# Fitting a minibinder to a Cellulomonas DUF2690 protein

The binder covers a patch of β-strands and an adjoining loop on a DUF2690 domain-containing protein from Cellulomonas sp. JH27-2. This surface mixes aliphatic and aromatic side chains with polar ones, including an arginine. None of the binders here has been made or tested, and every structure and binding effect is a computed prediction.

Target sequence, possibly one domain of the protein: MLTALRALRRPGALAFCIAMALGFTIAGPTSSSYAATCTYTGCSGKDPQSYGCSSGATTVREMSYLQVHLELRYSAKCHASWMRYTKTEIMYNTADNMVFDRYISAGNVGWVHQYSIYLWTGELSGWSKMIGSDATLRVGVWNSTNSSAVGGKTASYSAS

Starting minibinder, 94 residues: MEEDGELKELDIPYKLKYEISPNGEELVLEAYLPSDLTDDKLFEAVAIILKKYTKNDKIKTAVMDAYAGNRLFRGRYVRESGFIDIEDLTKLLQ

Here is the predicted structure of the unmutated complex.
């Protein structure tokens, strides 16, 4: 429940805050989803909130570029990670993407953009699907036209 | 062109159809992969195949549609950046 008060996400976090705001002194069952519904590679391509992974997740890497803040989120209970973004205002004029990268050593591939979200999306906050493994990961802002790291990128992260 | 192959790194067989543009710089591929791959393995397979078929320095860009059962992943490669970009397009099949 470490992120309940930072409910920048959609209704689930809002509902959580509303339950607390009803002023009940008893710690009711505000945390109704303790168990993950997926783990490791079973989480890949799935939504972290719908699969119960966002509760108790931590930010393991983060960066800012212009009006956007990117976080690499990790769920120890799901053994899965995703990219979360928040913006101080809607951004209008860019060909840039927020990218969630995975390093693939097999086949000498290297870094791959596994999930990409347009930076100019009309949402002030959002998140990617998960990569459900202890892979080596990073987040960054990339120009889609010339494929360059215009906003930078985080240091890599590997769970364990 | 058509060929069968195996990703030795993952022990995954595949069938591939591809065409190269007249100037030799653009590569378009369709890959057919086992229907029982996990999404994680499908993602890796797409990346490895794209890397393999873009070793030729003449290829400036490549796009691959990879089918595995009812799933469709699209990989893109641009030599200028050296990056592979992958997108899950499974919804287009539904």
């Amino acid at each position: 429940m470490l992120t309940a008060l930072r409910a920048l996400r959609r209704p689930g976090a809002l509902a959580f805050c509303i339950a607390m705001a009803l002023g009940f002194t008893i710690a009711g069952p505000t945390s109704s989803s303790y168990a993950a519904t997926c783990t490791y590679t079973g989480c890949s391509g799935k939504d972290p909130q719908s699969y119960g992974c966002s509760s108790g997740a931590t930010t393991v890497r983060e960066m800012s570029y212009l009006q956007v803040h990117l976080e690499l989120r990790y769920s120890a209970k799901c053994h899965a990670s995703w990219m979360r973004y928040t913006k101080t205002e809607i951004m209008y004029n860019t060909a840039d993407n927020m990218v969630f990268d995975r390093y693939i050593s097999a086949g000498n591939v290297g870094w791959v953009h596994q999930y990409s979200i347009y930076l100019w999306t009309g949402e002030l906050s959002g998140w990617s699907k998960m990569i459900g493994s202890d892979a080596t990961l990073r987040v960054g802002v990339w120009n889609s036209t010339n494929s360059s790291a215009v906003g930078g990128k985080t240091a890599s992260y590997s769970a364990s | 062109m058509e060929e069968d192959g195996e990703l030795k790194e993952l022990d995954i067989p595949y069938k591939l159809k591809y065409e190269i543009s007249p100037n030799g710089e653009e590569l378009v591929l369709e890959a057919y992969l086992p229907s029982d791959l996990t999404d994680d393995k499908l993602f890796e397979a797409v990346a490895i195949i794209l890397k393999k078929y873009t070793k030729n320095d003449k290829i400036k860009t490549a796009v691959m549609d990879a089918y595995a059962g009812n799933r469709l992943f699209r990989g893109r490669y641009v030599r200028e950046s050296g990056f592979i970009d992958i997108e899950d397009l499974t919804k287009l099949l539904q």

At the start, the binder's first helix lies across the target's Arg102, Ile104, Val109 and Val112, reaching the loop at Ala106 and Gly107. The binder's sixth strand forms backbone hydrogen bonds with target His113. Every swap is made in the binder, and each design is built on the running best and compared with it.

## The pairing strand and the target's loop

Q: Is E26D/D85S/I86V predicted to let the binder engage the target more strongly?

A: Yes, more strongly, and it becomes the running best. In the binder's sixth strand, Asp85 rests on target His113 and hydrogen-bonds to target Ser116, whereas Ser85 only grazes Val112 and His113. Binder Val86 keeps the backbone bond to His113 but loses isoleucine's contact with Val112. Binder position 26 has no lasting target contact either way. These losses do not explain the gain, and no one swap can take the credit.

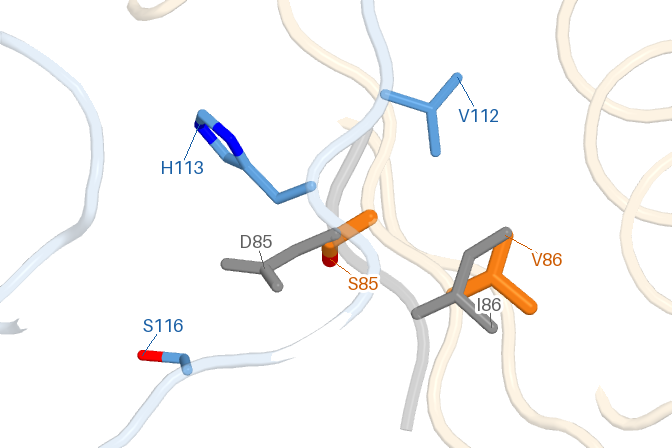
I86V and D85S near target Val112, His113 and Ser116, with old side chains in gray, new ones in orange and target residues in blue. Here and below, any dashes link polar atoms that lie close in one sampled model; only those that persist from model to model count as bonds in the text.

Q: Is E9F/S85F likely to be harmful to binding?

A: Yes, likely harmful. In a binder loop, Phe9 touches target Ala106 where Glu9 touches Gly107. Binder Phe85 reaches target His113 and Asn146, but binder Ala47 comes away from target Val109. The added bulk may shift the helix, so new contacts need not mean a better fit.

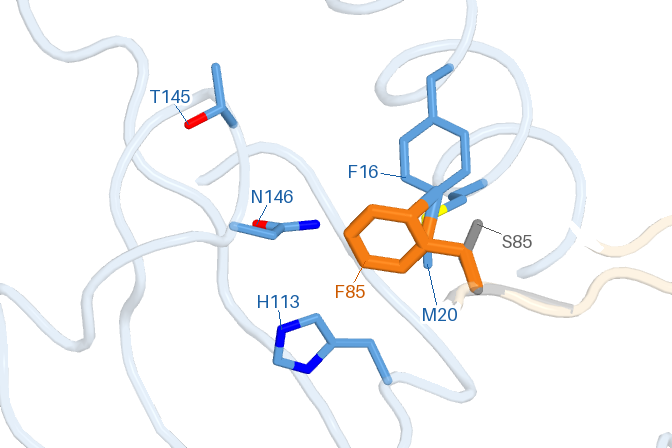
S85F with the old binder laid onto the new pose, showing target residues including His113, Thr145 and Asn146.

Q: For predicted binding, is E9Q/E44T/I48L an upgrade or a downgrade?

A: Neither; a sideways move, so the running best stands. Binder Gln9 trades target Gly107 for Ala106. In the helix, Leu48 keeps target Ala106 and Val109 but not Gly107, while Thr44 gives up glutamate's salt bridge to target Arg102 and only brushes Arg102 and Ile104. Binder Phe83 also leaves target Trp111. Apparently this salt bridge can be spared, at least alongside these swaps.

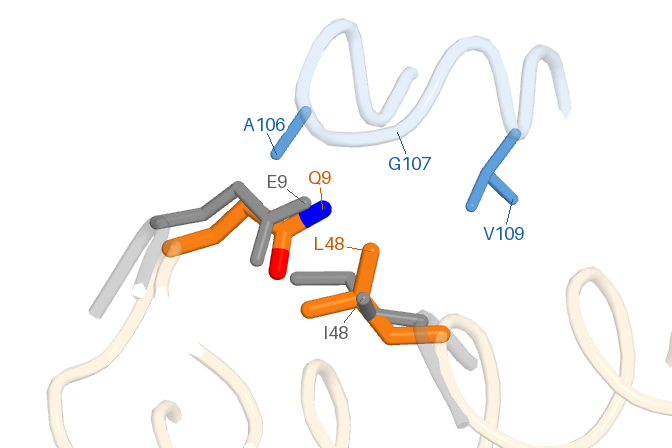
I48L and E9Q beside target Ala106, Gly107 and Val109.

## The helix face and its neighbours

Q: Is F43S/I48F/F83L expected to strengthen the binder's hold?

A: No, it is expected to weaken it greatly, and no reliable bound structure emerges. In the running best, binder Phe43 lies against target Arg102, Ile104, Val112 and Gln114, Ile48 meets the target's loop, and Phe83 sits by target His113 and Trp142. Removing two rings while adding one at the loop plausibly spoils the fit, though the new contacts are unknown.

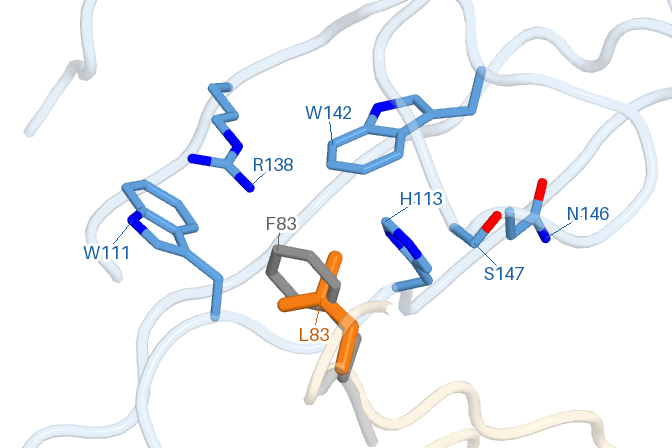
F83L with nearby target residues including Trp111, His113 and Trp142.

Q: Is T38Q/F43Q likely to harm binding?

A: Yes, harm is likely. Binder Gln38, in a loop, adds a hydrogen bond to target Thr41 where threonine has no stable contact. Binder Gln43 hydrogen-bonds to target Arg102 and Gln114 but loses the ring's contacts with Ile104 and Val112. Binder Glu44 gains target Ile104, while binder Ile84 loses Val112. The new polar bonds seem not to repay the lost nonpolar cover.

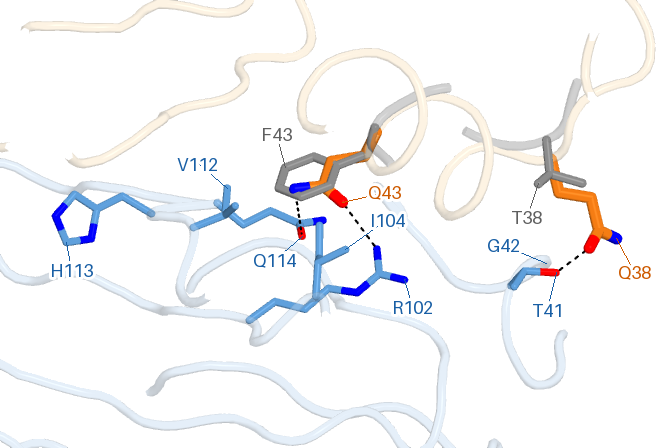
F43Q and T38Q with target residues including Thr41, Arg102, Ile104, Val112 and Gln114.

Q: Does K51L/S85N come out as a predicted upgrade or downgrade?

A: A large downgrade. In the binder's helix, Lys51 lies along target Asn108 and Val109, while Leu51 keeps only Val109. Binder Asn85 settles against target His113, and binder Asp40 and Glu44 add contacts with target Arg102 and Ile104, respectively. Lysine's long chain and charged tip may suit this partly polar rim better, but such modest contact changes do not account for so large a drop.

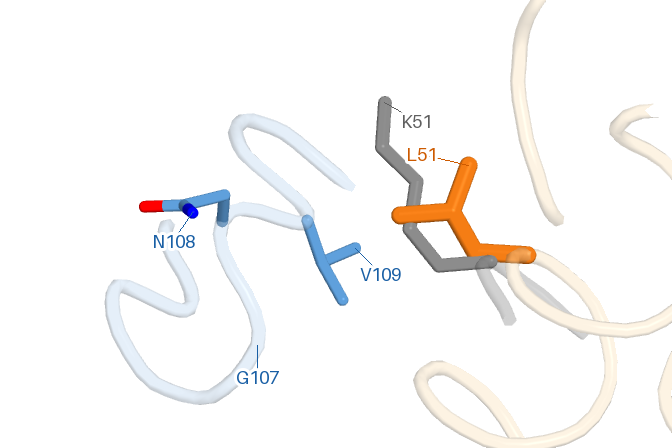
K51L beside target Gly107, Asn108 and Val109.

Q: Should we expect E9D/A47M to make the binder engage more strongly?

A: No, far less strongly, and the model cannot place the binder with confidence. Binder Ala47 touches target Val109 with just a methyl group, so methionine may be too long for the gap. Aspartate also shortens binder Glu9, which reaches target Gly107, and either swap could contribute.

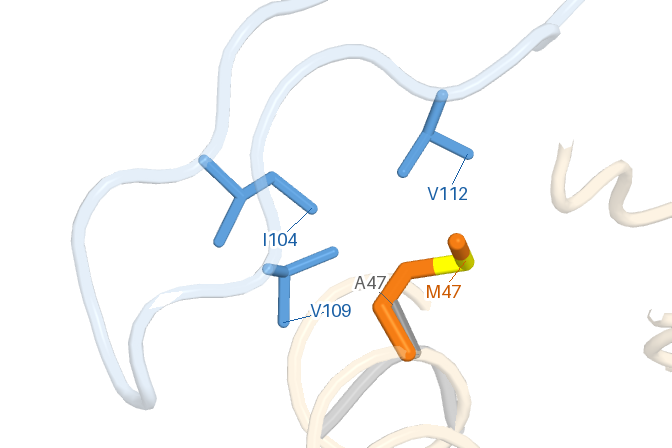
A47M laid onto the earlier design's pose, with target Ile104, Val109 and Val112.

Q: Is F43R/K51R/F83R likely to hurt binding?

A: Yes, likely very harmful, with no dependable pose to inspect. Arginines replace both of the binder's contacting phenylalanines and its lysine at target Val109. Burying charge is costly, and position 43 faces the target's own Arg102, so repulsion is a reasonable suspicion.

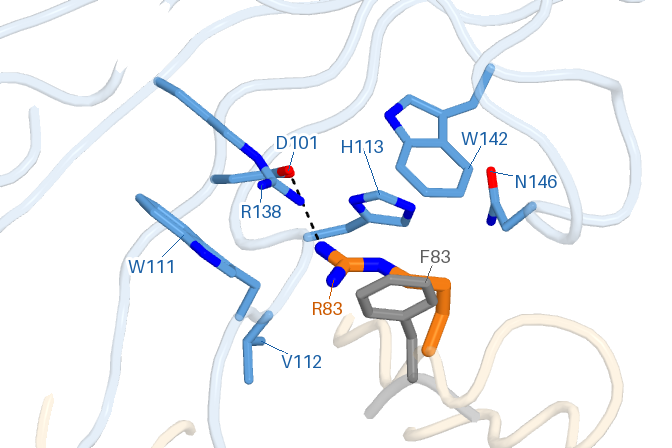
F83R with target residues including Trp111, His113, Arg138 and Trp142.

Q: For modelled binding, is D39N/I48Y a step up or a step down?

A: A long step down, and the binding position is uncertain. Binder Asp39 has no lasting target contact, whereas Ile48 fits against target Ala106, Gly107 and Val109. Both designs with a ring at position 48 lose a clear pose, while the one with leucine holds level. This suggests room for a branched aliphatic chain but not an aromatic one.

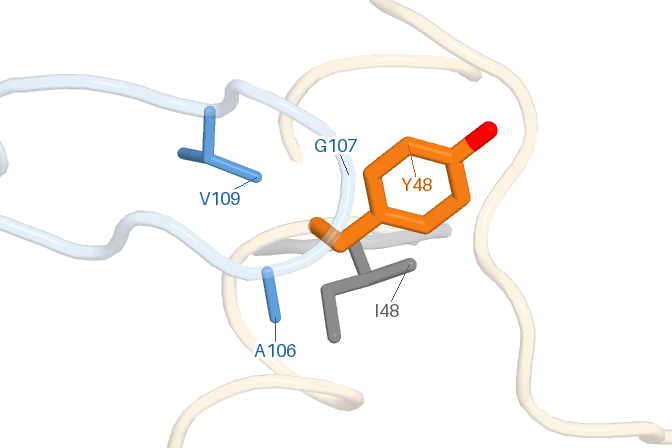
I48Y beside target Ala106, Gly107 and Val109.

## The margins and the Arg102 patch

Q: Is V46T/Y53Q predicted to tighten binding?

A: Yes, and it becomes the running best. Both swaps put more polar side chains in the binder's first helix, and neither position holds a target contact before or after. Elsewhere, binder Val86 now rests on target Val112. The benefit may be indirect, perhaps through how the helix sits in the binder's fold.

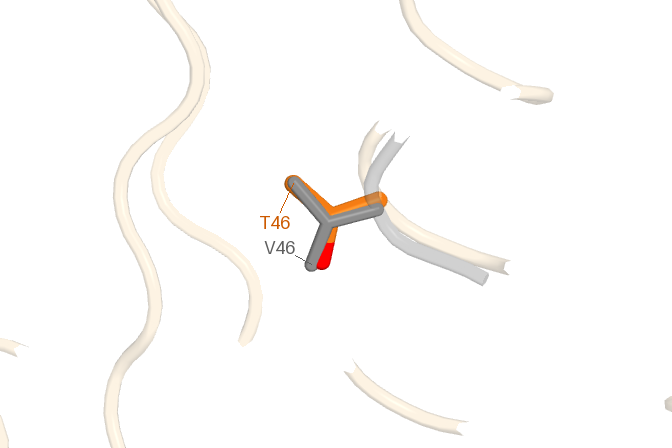
V46T, with no target residue close enough to be drawn.

Q: Is V78I/T90S likely to be detrimental to binding?

A: No, likely beneficial, and both swaps join the running best. In the binder's fifth strand, Ile78 reaches target Ser147, which the shorter valine does not steadily touch. Binder loop position 90 stays out of contact. One extra carbon may usefully widen the interface, although V78I is not tried alone.

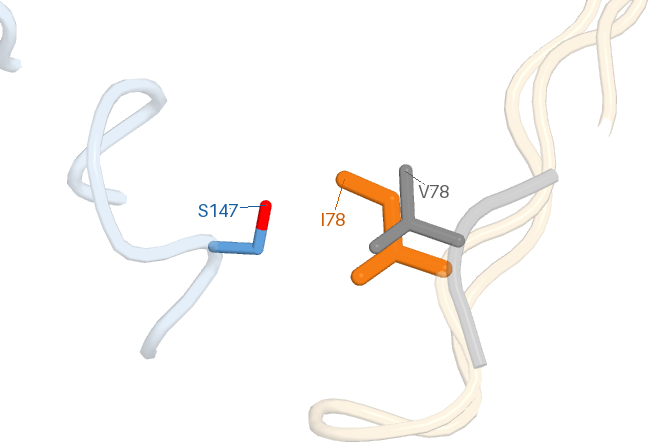
V78I beside target Ser147.

Q: Is F43T/E44S an expected upgrade or downgrade for binding?

A: A steep downgrade. Of phenylalanine's target partners, binder Thr43 keeps only Gln114. Binder Ser44 replaces a salt bridge to target Arg102 with a hydrogen bond. Binder Asp40 loses its own bridge to Arg102 and bonds to the target's Ser44. Binder Ile84 leaves target Val112, and binder Ser81 loses a hydrogen bond to the backbone of target Ser147. Since an earlier design tolerates a small polar residue at 44, the missing ring is the likelier cause.

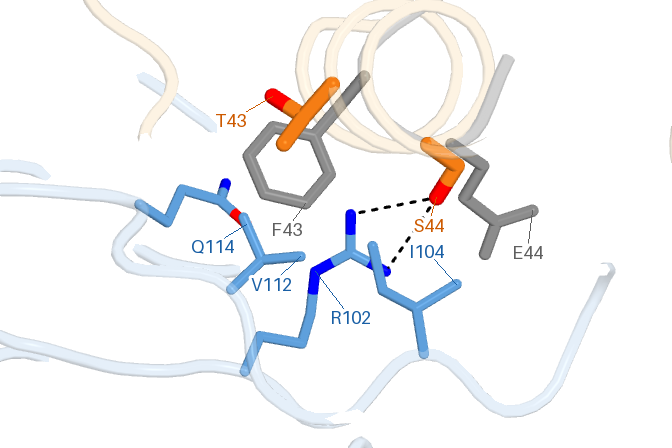
F43T and E44S with target Arg102, Ile104, Val112 and Gln114.

Q: Will P13S/N56D/L89G strengthen binding in the prediction?

A: No, it weakens it. None of these binder positions, 13 in a strand and 56 and 89 in loops, steadily touches the target before or after. Binder Glu9 even gains target Ala106, so the contacts offer no explanation. Removing a proline and adding a glycine could loosen the binder's fold.

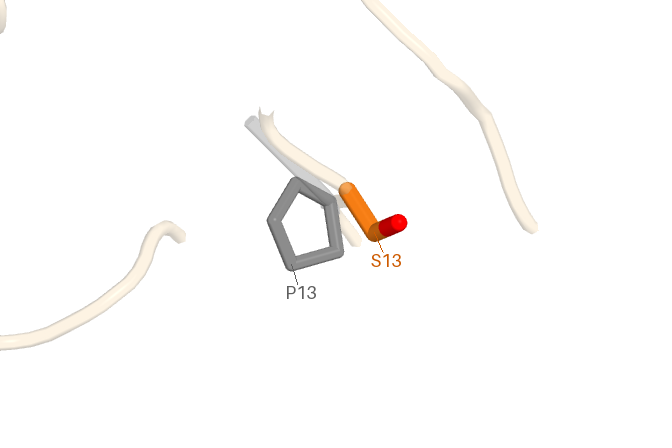
P13S, with no target residue near enough to be drawn.

Q: Is G5V/E44L likely to be bad for binding?

A: Yes, likely harmful. Binder position 5, in the first strand, stays clear of the target. Binder Leu44 leans on target Ile104 and cannot form glutamate's bridge to Arg102. The binder also loses Phe43's contact with target Arg102, Ala47's with Val109 and Ser81's hydrogen bond to Ser147. Leucine may nudge the helix out of its seat.

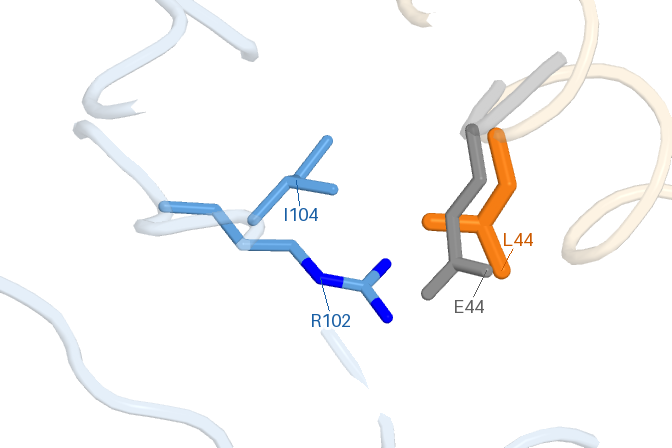
E44L beside target Arg102 and Ile104.

## Around Ile104 and His113, and the scaffold behind

Q: For predicted binding, is F43Y/F83Q/I84H an upgrade or a downgrade?

A: A large downgrade. Binder Tyr43 keeps phenylalanine's contacts and adds a hydrogen bond to target Gln114. Binder Gln83 loses target Trp142, touches Trp111 and His113, and hydrogen-bonds to His113 and Arg138. Binder His84 keeps the backbone bond to His113 but loses target Val112, and binder Ser81's bond to target Ser147 disappears. The lost nonpolar contacts along the strand look more to blame than the tyrosine.

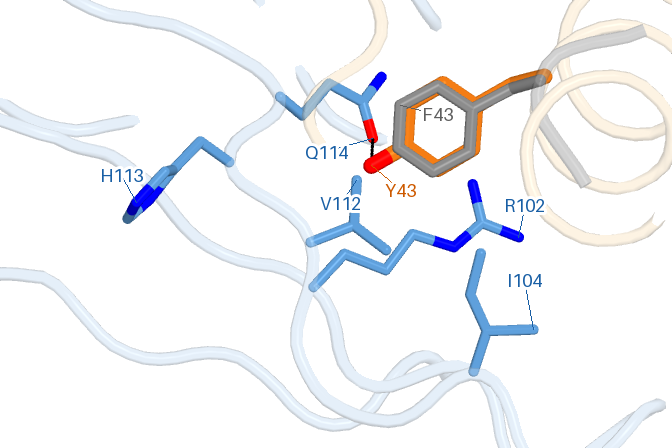
F43Y with target Arg102, Ile104, Val112, His113 and Gln114.

Q: Is G5V/L29M expected to let the binder engage more strongly?

A: No, about as strongly, and the running best is kept. Both positions lie in binder strands without lasting target contact, old or new. Valine at 5 appears tolerable, which points toward E44L as the cause of the drop with G5V/E44L.

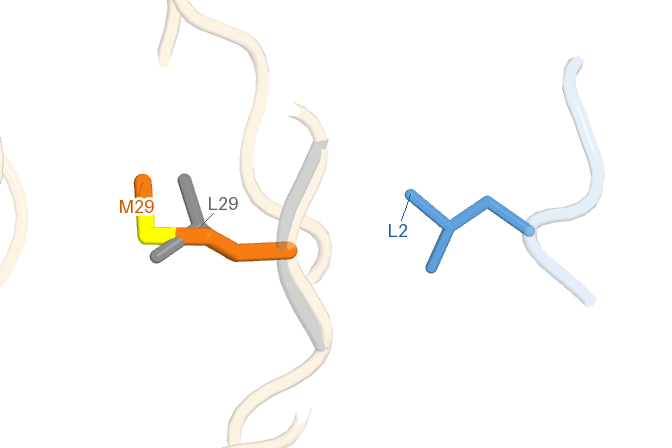
L29M with the old binder laid onto the new pose, showing target Leu2.

Q: Is E44L/N56D likely to impair binding?

A: Yes, likely harmful. Binder Leu44 again exchanges the bridge to target Arg102 for contact with Ile104, while binder position 56 stays off the target. Binder Glu9, Ala47 and Ser81 lose their links to target Gly107, Val109 and the Ser147 backbone, respectively. The repeated pattern suggests that leucine displaces the binder, though N56D also appears in another weaker design and may share the blame.

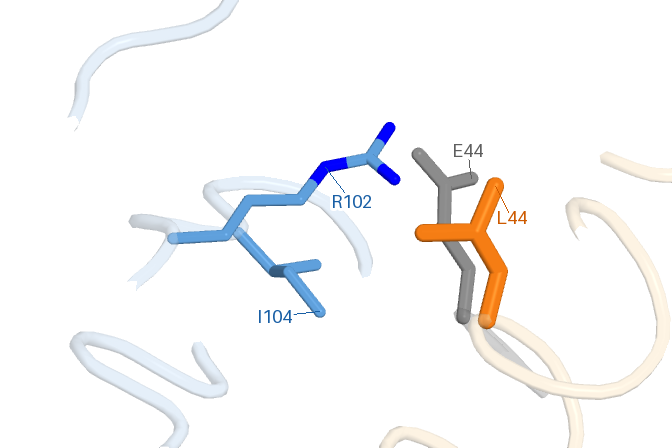
E44L with target Arg102 and Ile104.

## The whole interface

The best design carries E26D/V46T/Y53Q/V78I/D85S/I86V/T90S. It is predicted to bind far better than the start, with a confidently modelled interface.

Final sequence: MEEDGELKELDIPYKLKYEISPNGEDLVLEAYLPSDLTDDKLFEATAIILKKQTKNDKIKTAVMDAYAGNRLFRGRYIRESGFISVEDLSKLLQ

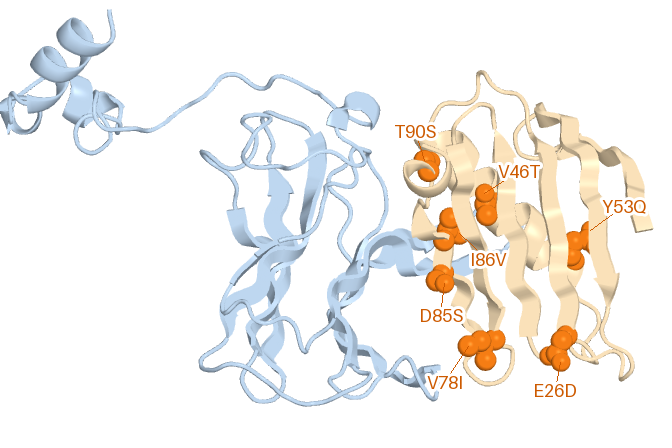
The final complex, with the target in pale blue, the binder in pale orange and side chains that differ from the start as orange spheres.

Because the swaps come in groups, the lessons for single positions are inferences. On the binder's helix, the predictions favor phenylalanine at 43 over target Ile104 and Val112, small alanine at 47 against Val109, a branched aliphatic chain at 48 by the target's loop, and lysine at 51. Binder Asp40 and Glu44 complement target Arg102, although one design holds level with threonine at 44.

Along the binder's sixth strand, they favor Phe83 against target His113 and Trp142, with small Ser85 between the nonpolar Ile84 and Val86. Those two cover target Val112 and form backbone bonds with His113. Binder Ile78 and Ser81 extend the interface to target Ser147, and polar Thr46 and Gln53 are favored as a pair away from the contact surface.

The predictions argue against bulk at binder positions 47 and 85, rings at 48, leucine at 44, and small, polar or charged replacements for the rings at 43 and 83. On this surface, they favor keeping close nonpolar contact over trading it for extra side-chain hydrogen bonds.